The target is a c-type cytochrome from Hyphomicrobiales, possibly a single domain of it.

Target sequence: MTIVFSDVKTILDRIIGDWEVEHGRAPQLSTHSDNFGWSNRAQLLNSTARGRRLIQPEFVGSADASEANLIRVLTNGLPFVPRMPAGGPFLSDEEILTIKTWIESGAPE

Starting binder: QYFTMRFKIPNYREGRVGEYEYAFPANIPEEVIEEAAKEIKEYILEENEDLSEEEYKKLEKELDKILKERMEELRREMEEYRRRQ

Modelled complex:
Amino acid sequence: MTIVFSDVKTILDRIIGDWEVEHGRAPQLSTHSDNFGWSNRAQLLNSTARGRRLIQPEFVGSADASEANLIRVLTNGLPFVPRMPAGGPFLSDEEILTIKTWIESGAPE
Amino acid sequence: QYFTMRFKIPNYREGRVGEYEYAFPANIPEEVIEEAAKEIKEYILEENEDLSEEEYKKLEKELDKILKERMEELRREMEEYRRRQ
């Protein structure tokens, strides 16, 4: 079964929707200078946060997809970035694996 | 090897508890840990700019306390790991 971009978008949209319900507000997901989002595949692949790519190109189609910043922040965070979405709720391991597998397989449309 | 720092802090806007996790590589320099603690505090306070002055100051105090405690635990875990290497 091939994981496609719409599968990834559904997961990300759901967790942000859950966050909005839990927190009673919309999250601040972008900064003034970042291109950030997942409206389409190209936007997600080119997304930055704090000047860093979410999905560094070297990990697309790579067995090392777990090293992509997006996967790291969804899993545990980084020293300067909390596990996302900040404050919870978080994605399940299965959902993170789906996104990782999508990246690993070349991030197909 | 990564070490996870986890903590919970009040969300006064919503009357609930926020959960935070950060991951630190095992050989991260001490000065980077100190910088990270400062930036974590600033990030969470920025998310809470809309709080009343009273709630903001209370959050800042609680955050200072919990980050100090968790960073000390993190340092101890890293130091123990490094001794075994």

However plausible they look, all structures and binding effects described here are computed predictions, not measurements.

The first step, Glu21Gln in the binder's second strand, is predicted to be beneficial. Glutamate forms a salt bridge with target Arg83. Glutamine gives that up but keeps the backbone hydrogen bond and packing with Arg83, and also packs against and hydrogen-bonds to target Asn76. An amide can donate as well as accept hydrogen bonds, which may suit this spot better than a charge. This variant becomes the reference, the design on which further substitutions are made.

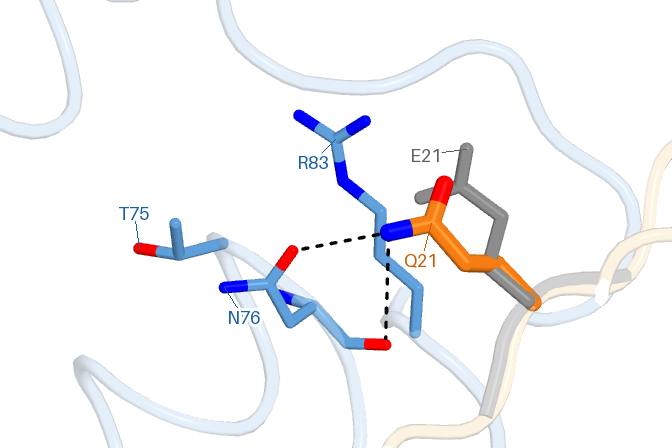
Glu21Gln beside target Thr75, Asn76 and Arg83, with the old side chain gray, the new one orange and target residues blue. The close-ups each come from a single predicted structure, whose polar contacts are dashed; the discussion ignores those that don't recur across predictions.

With Glu19Phe and Ala36Thr, computed binding goes down sharply. Phe19 still lies against target Phe90 and adds a backbone hydrogen bond to Gly88, while Thr36 still meets target Phe80. However, binder Ile28 loses target Pro79, and Glu35 loses Phe80. The branched threonine may disturb the helix there, though the two substitutions cannot be separated. Neither is kept.

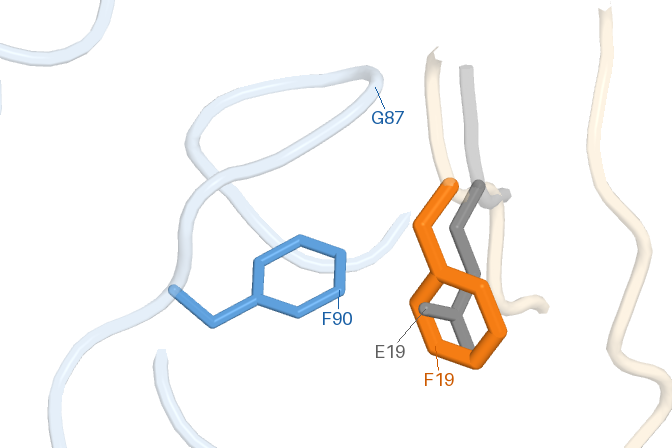
Glu19Phe with target Gly87 and Phe90.

Val17Glu and Phe24Tyr make a design that is more likely to bind, by the model. Loop position 17 has no steady target contact before or after. Tyr24 preserves the ring's packing on target Pro79 and adds a hydrogen bond to that residue's backbone. That bond is the visible explanation, although Glu17 may contribute. Both substitutions enter the reference.

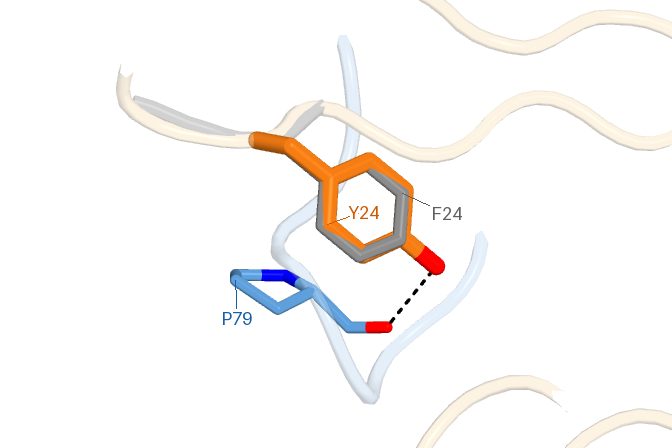
Phe24Tyr against target Pro79.

For Thr4Ser with Glu47Ile, the predicted effect is strongly negative. The model no longer places the binder with confidence. In the reference, Thr4 only grazes target Asn76 and Glu47 only grazes target Arg25 and Gln28, so these contacts do not explain such a loss. The pair is discarded.

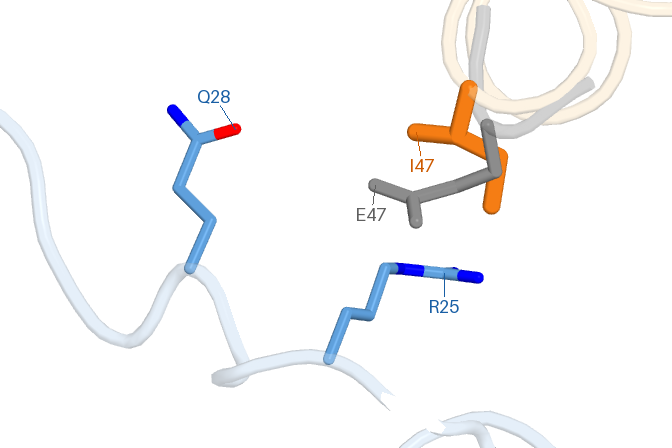
Glu47Ile near target Arg25 and Gln28, with the variant laid onto the earlier pose.

Gly15Asn with Tyr24Gln is predicted to be highly deleterious. No reliable complex emerges. Glutamine removes the ring that rests on target Pro79 and may be too short to reach its backbone. Gly15 has no steady target contact, but its loop could depend on glycine's flexibility. The reference is unchanged.

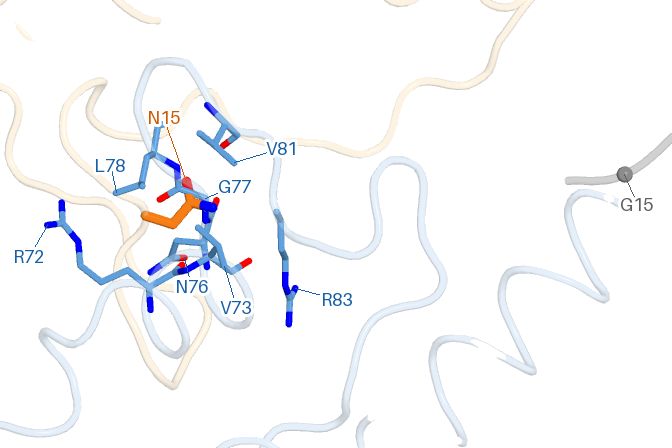
Gly15Asn superposed on the earlier pose, with target Arg72, Asn76, Leu78, Val81 and Arg83 among the residues drawn.

Arg13Gln and Tyr22Ile leave the binder much less likely to bind, by the model. Gln13 replaces a positive charge near target Arg25 with a hydrogen bond to it, which looks favorable. Ile22 touches target Pro79 and Pro82, where tyrosine covers Phe80, Val81 and Pro82. Binder Ala36 and Ile40 pick up contacts on that stretch, but Tyr24 loses its hydrogen bond to Pro79. This rearrangement may be the cost, and the pair is dropped.

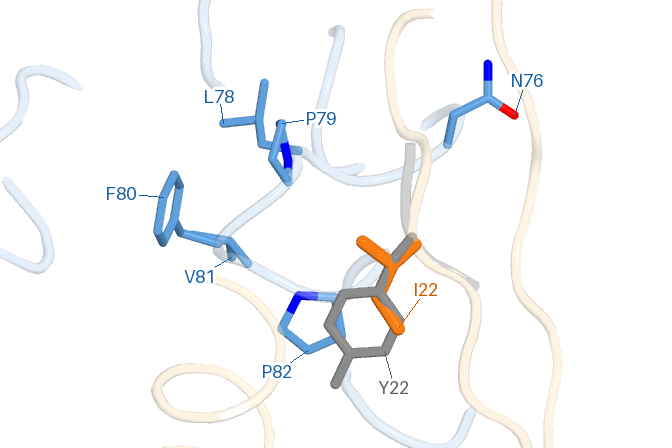
Tyr22Ile beside target Asn76 and Leu78 through Pro82.

Glu47Gln alone is predicted to be neutral. Glutamate only brushes target Arg25 and Gln28, and the glutamine variant makes a backbone-mediated hydrogen bond with Arg25. The negative charge therefore seems dispensable at this edge of the interface. With nothing gained, the reference keeps Glu47.

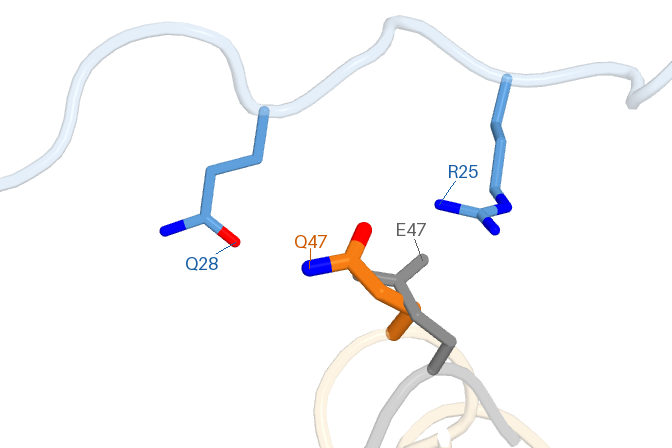
Glu47Gln near target Arg25 and Gln28.

After Ile28Asp, computed binding falls steeply. Isoleucine, in the loop following the binder's second strand, packs on target Pro79, whereas aspartate makes no steady contact. A short, charged side chain is a poor partner for a proline ring, so this nonpolar contact probably matters, perhaps for the binder's own packing too. Ile28 stays.

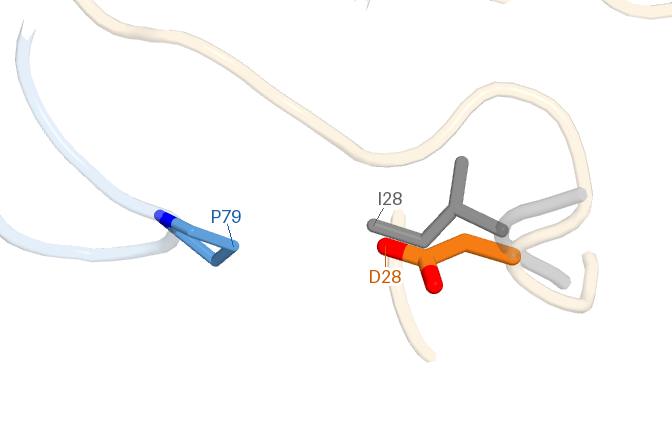
Ile28Asp with target Pro79.

The predicted effect of Gly15Tyr with Ala23Ile is very negative. The binder's position on the target becomes uncertain. Ala23 sits against target Asn76, where a bulky, branched side chain may not fit. This is also the second pair in which replacing Gly15 accompanies the loss of a dependable pose, so either substitution could be responsible. Both are set aside.

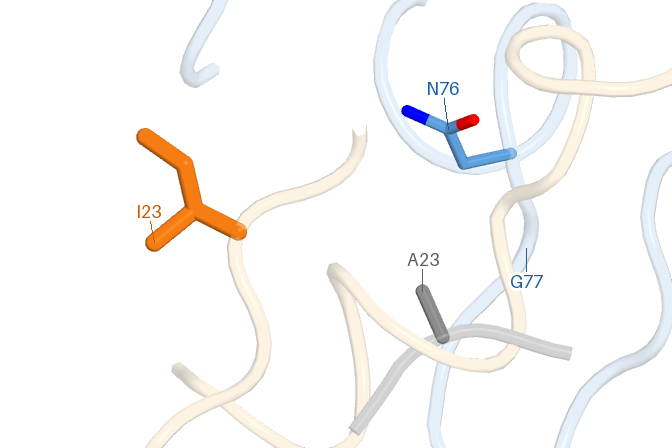
Ala23Ile near target Asn76 and Gly77, with the variant overlaid on the earlier pose.

Ala23Leu on its own is predicted to be severely deleterious. Leucine leaves target Asn76, packs on Leu78 and forms a backbone hydrogen bond with Phe80. Binder Tyr24 loses both contacts with target Pro79, and Tyr2 loses its hydrogen bond to target Arg72. The larger side chain appears to push the strand out of its seat, and new contacts elsewhere do not compensate. Alanine is retained.

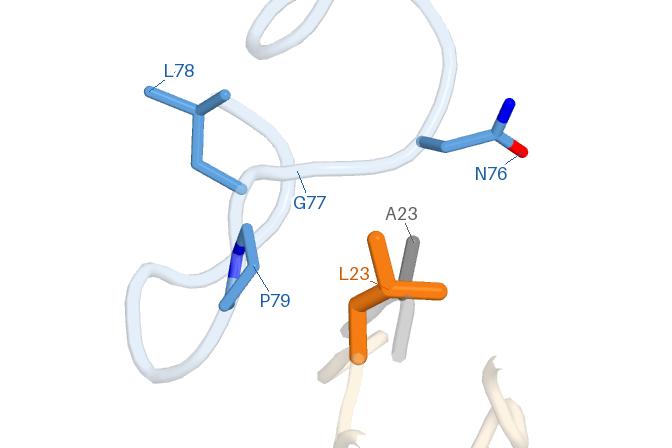
Ala23Leu with target Asn76, Gly77, Leu78 and Pro79.

Computed binding goes down with Gln21Ser and Val32Ser. Ser21 keeps the hydrogen bonds to the backbones of target Asn76 and Arg83, but loses glutamine's packing and further hydrogen bond with Asn76. Ser32, in the binder's first helix, hardly reaches target Phe80, against which valine packs. Both shorten the binder's reach or weaken its nonpolar cover, either of which could account for the drop. The reference stands.

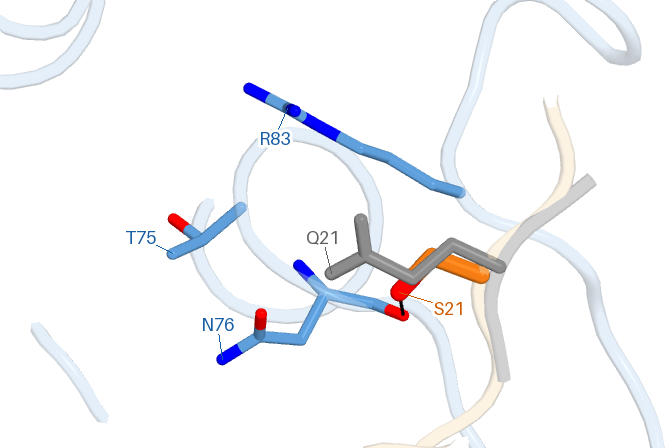
Gln21Ser with target Thr75, Asn76 and Arg83.

Gln21Glu with Ala36Met gives a design far less likely to bind, by the model. It has no trustworthy pose. Restoring glutamate undoes the first step and removes the amide that engages target Asn76. Since the starting design does dock with Glu21, crowding by methionine where Ala36 meets target Phe80 is a plausible additional cause. Neither substitution is carried forward.

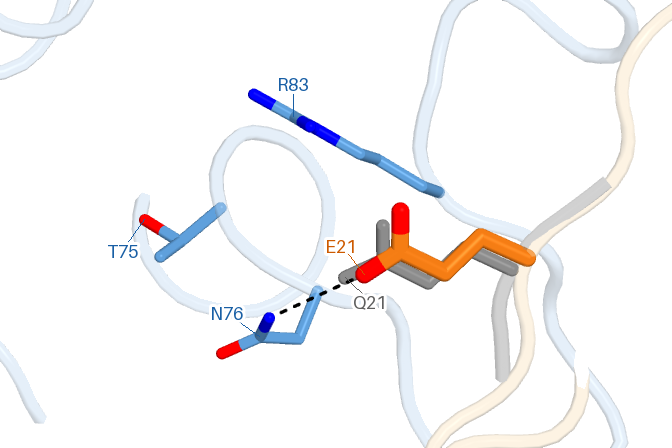
Gln21Glu beside target Thr75, Asn76 and Arg83.

Ala23Pro has a negative predicted effect, though a milder one than leucine. Proline still packs on target Asn76 and also reaches Gly77 and Leu78. Yet binder Gln21 loses a hydrogen bond to Asn76, Tyr20 loses target Gly87, and Tyr2 loses its bond to target Arg72. Proline's rigid ring and missing backbone NH probably suit this strand poorly, so Ala23 remains.

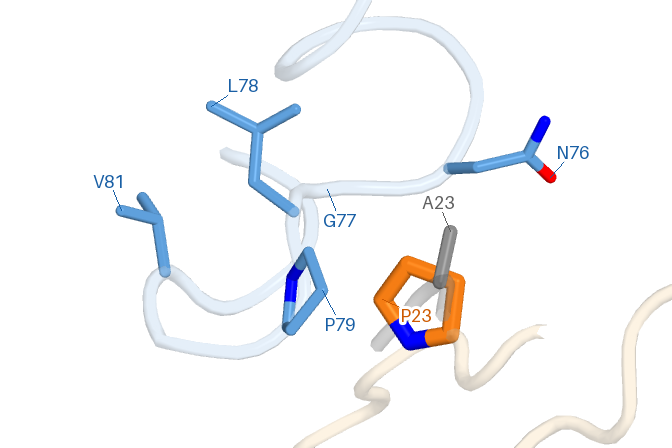
Ala23Pro among target Asn76, Gly77, Leu78, Pro79 and Val81.

Tyr22Phe with Glu47Trp sends computed binding far down. Phe22 keeps tyrosine's contacts with target Phe80, Val81 and Pro82, and Trp47 gains packing on target Trp19, Arg25, Pro27 and Gln28. The contacts do not explain the result, and a larger interface is evidently no guarantee of a better prediction. The pair is not adopted.

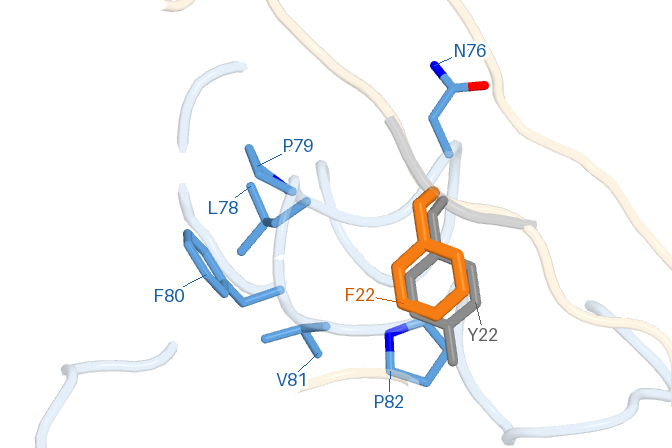
Tyr22Phe beside target Asn76 and Leu78 through Pro82.

Tyr22Met leaves computed binding about where it is. Of tyrosine's three partners, methionine retains only target Pro82, which binder Ile40 now also touches. Neither the ring nor its hydroxyl seems essential, which casts suspicion on Trp47 in the previous step. Methionine may adapt to this surface better than the branched isoleucine does, though isoleucine is not tested alone. The reference keeps Tyr22.

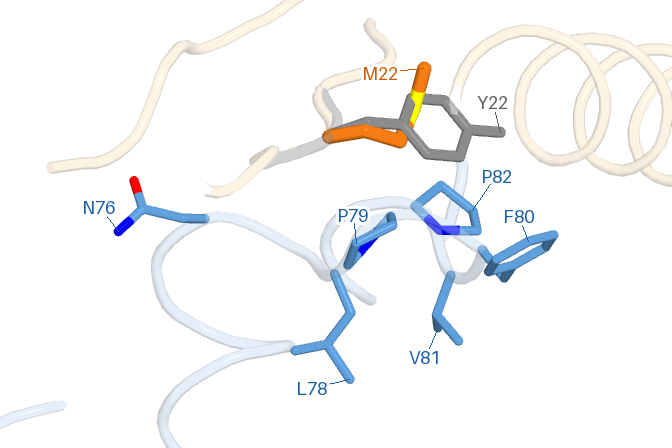
Tyr22Met with target Asn76 and Leu78 through Pro82.

Together, Gln21Glu and Ala23Ser are predicted to be strongly deleterious. Glu21 keeps its backbone bond and packing with target Arg83 and touches Phe90, but loses every contact with Asn76 and forms no salt bridge. Ser23 trades alanine's packing on Asn76 for a hydrogen bond to its backbone, and binder Tyr20 loses target Gly87. One new bond apparently cannot replace the combined hold of glutamine and alanine. Both substitutions are rejected.

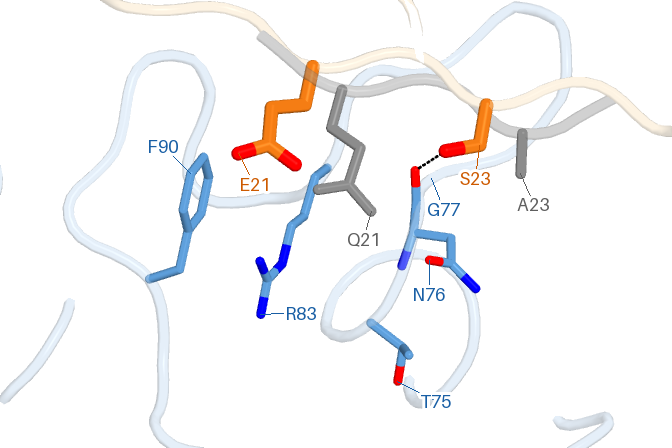
Gln21Glu and Ala23Ser with target Thr75, Asn76, Gly77, Arg83 and Phe90.

With Tyr24Ile and Glu47Leu, the predicted effect is large and negative. Ile24 makes no steady target contact, forfeiting both the packing and the hydrogen bond at target Pro79. Binder Pro25 now touches Pro79, but Ile28 loses it and Glu35 loses target Phe80. Leu47 makes a backbone-mediated bond with target Arg25, as the neutral Gln47 does. Losing the tyrosine is the more visible cause, though leucine may share the blame. The reference does not change.

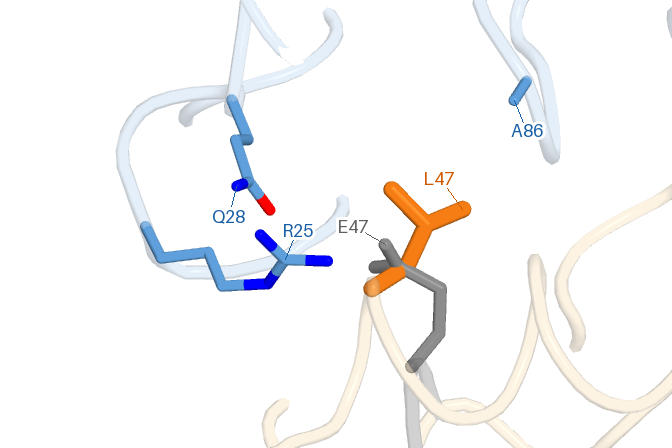
Glu47Leu near target Arg25, Gln28 and Ala86.

Ile9Pro with Glu39Met is predicted to be beneficial. Met39 packs on target Phe80 as glutamate does, but offers the ring an uncharged, nonpolar partner. Position 9 has no steady target contact either way, though proline may stiffen its loop, where binder Arg16 gains backbone-mediated hydrogen bonds with target Glu22 and His23. Meanwhile, Gln21 loses one bond to target Asn76, Glu19 its bond to target Gly87, and Tyr43 its contact with target Ala86. The gain cannot be assigned to either substitution, and both join the reference.

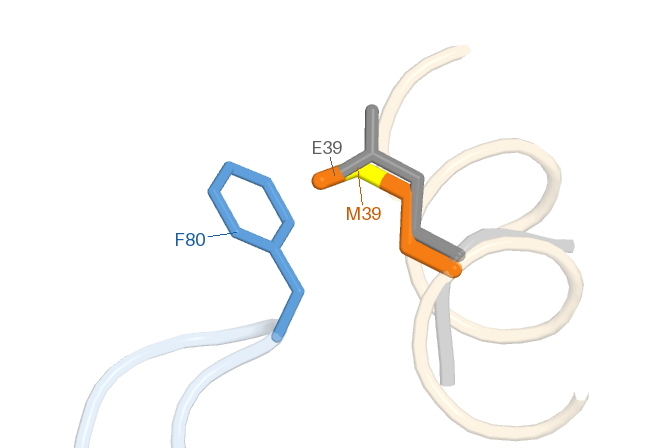
Glu39Met against target Phe80, with the old binder laid onto the new pose.

Glu17Asp with Tyr20Arg makes the design much less likely to bind, by the model. No convincing pose remains. In the current reference, Glu17 forms a salt bridge with target Arg25, which the shorter aspartate might not reach. Tyr20 lies across target Pro82, Ala86 and Gly87, an uncharged surface that probably suits a ring better than arginine. The pair is discarded.

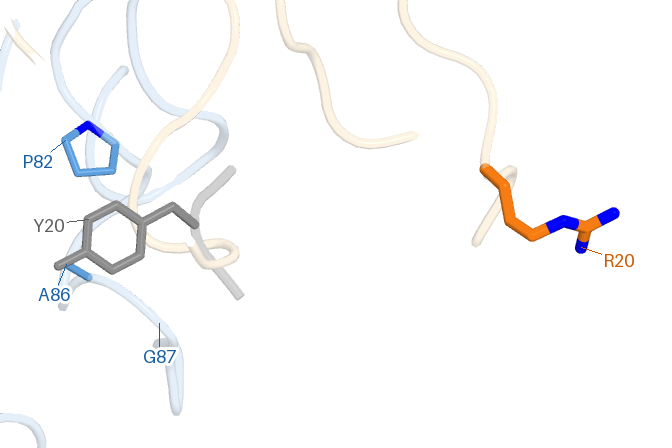
Tyr20Arg near target Pro82, Ala86 and Gly87, with the variant placed on the earlier pose.

The best design carries Ile9Pro, Val17Glu, Glu21Gln, Phe24Tyr and Glu39Met. It is far more likely to bind than the starting design, by the model, and its interface is predicted with confidence.

Final binder: QYFTMRFKPPNYREGREGEYQYAYPANIPEEVIEEAAKMIKEYILEENEDLSEEEYKKLEKELDKILKERMEELRREMEEYRRRQ

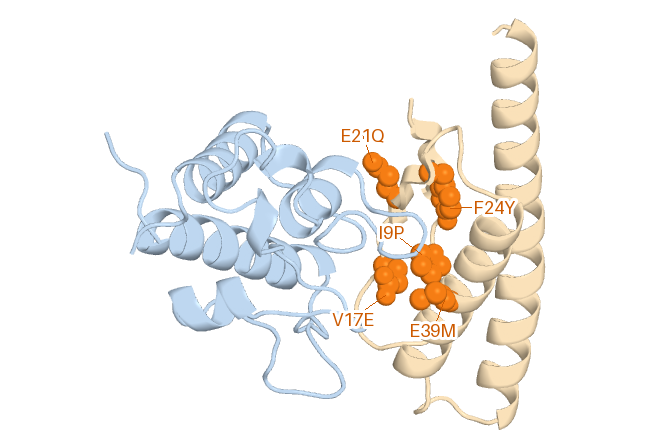
The final complex, with the target pale blue, the binder pale orange and side chains that differ from the start shown as orange spheres.

The predictions favor a binder that lays a strand, residues 20 to 24, along the target loop from Asn76 to Gly87. Position 21 does best as glutamine, bonded to the backbones of target Asn76 and Arg83. Position 23 favors a small alanine, which packs on Asn76 and bonds through its backbone to target Leu78. Tyrosine suits position 24, where it both covers target Pro79 and bonds to its backbone, and position 20, over target Pro82, Ala86 and Gly87. Position 22 accepts tyrosine or methionine against Pro82.

Around that strand, the model favors nonpolar cover for target Pro79 and Phe80, supplied by binder Ile28, Ala36, Met39 and Ile40. Polar contacts complete the edges: binder Arg16 meets target Glu22 and His23, Glu17 pairs with target Arg25, and Glu46 with target Arg50.

The clearest things to avoid in these predictions are leucine or proline at binder position 23, aspartate at 28 and glutamate at 21. Replacing Gly15, enlarging Ala36, removing the ring at 20 or 24, and placing a large hydrophobic residue at 47 also accompany steep predicted losses, but only in paired substitutions, so their individual costs remain uncertain.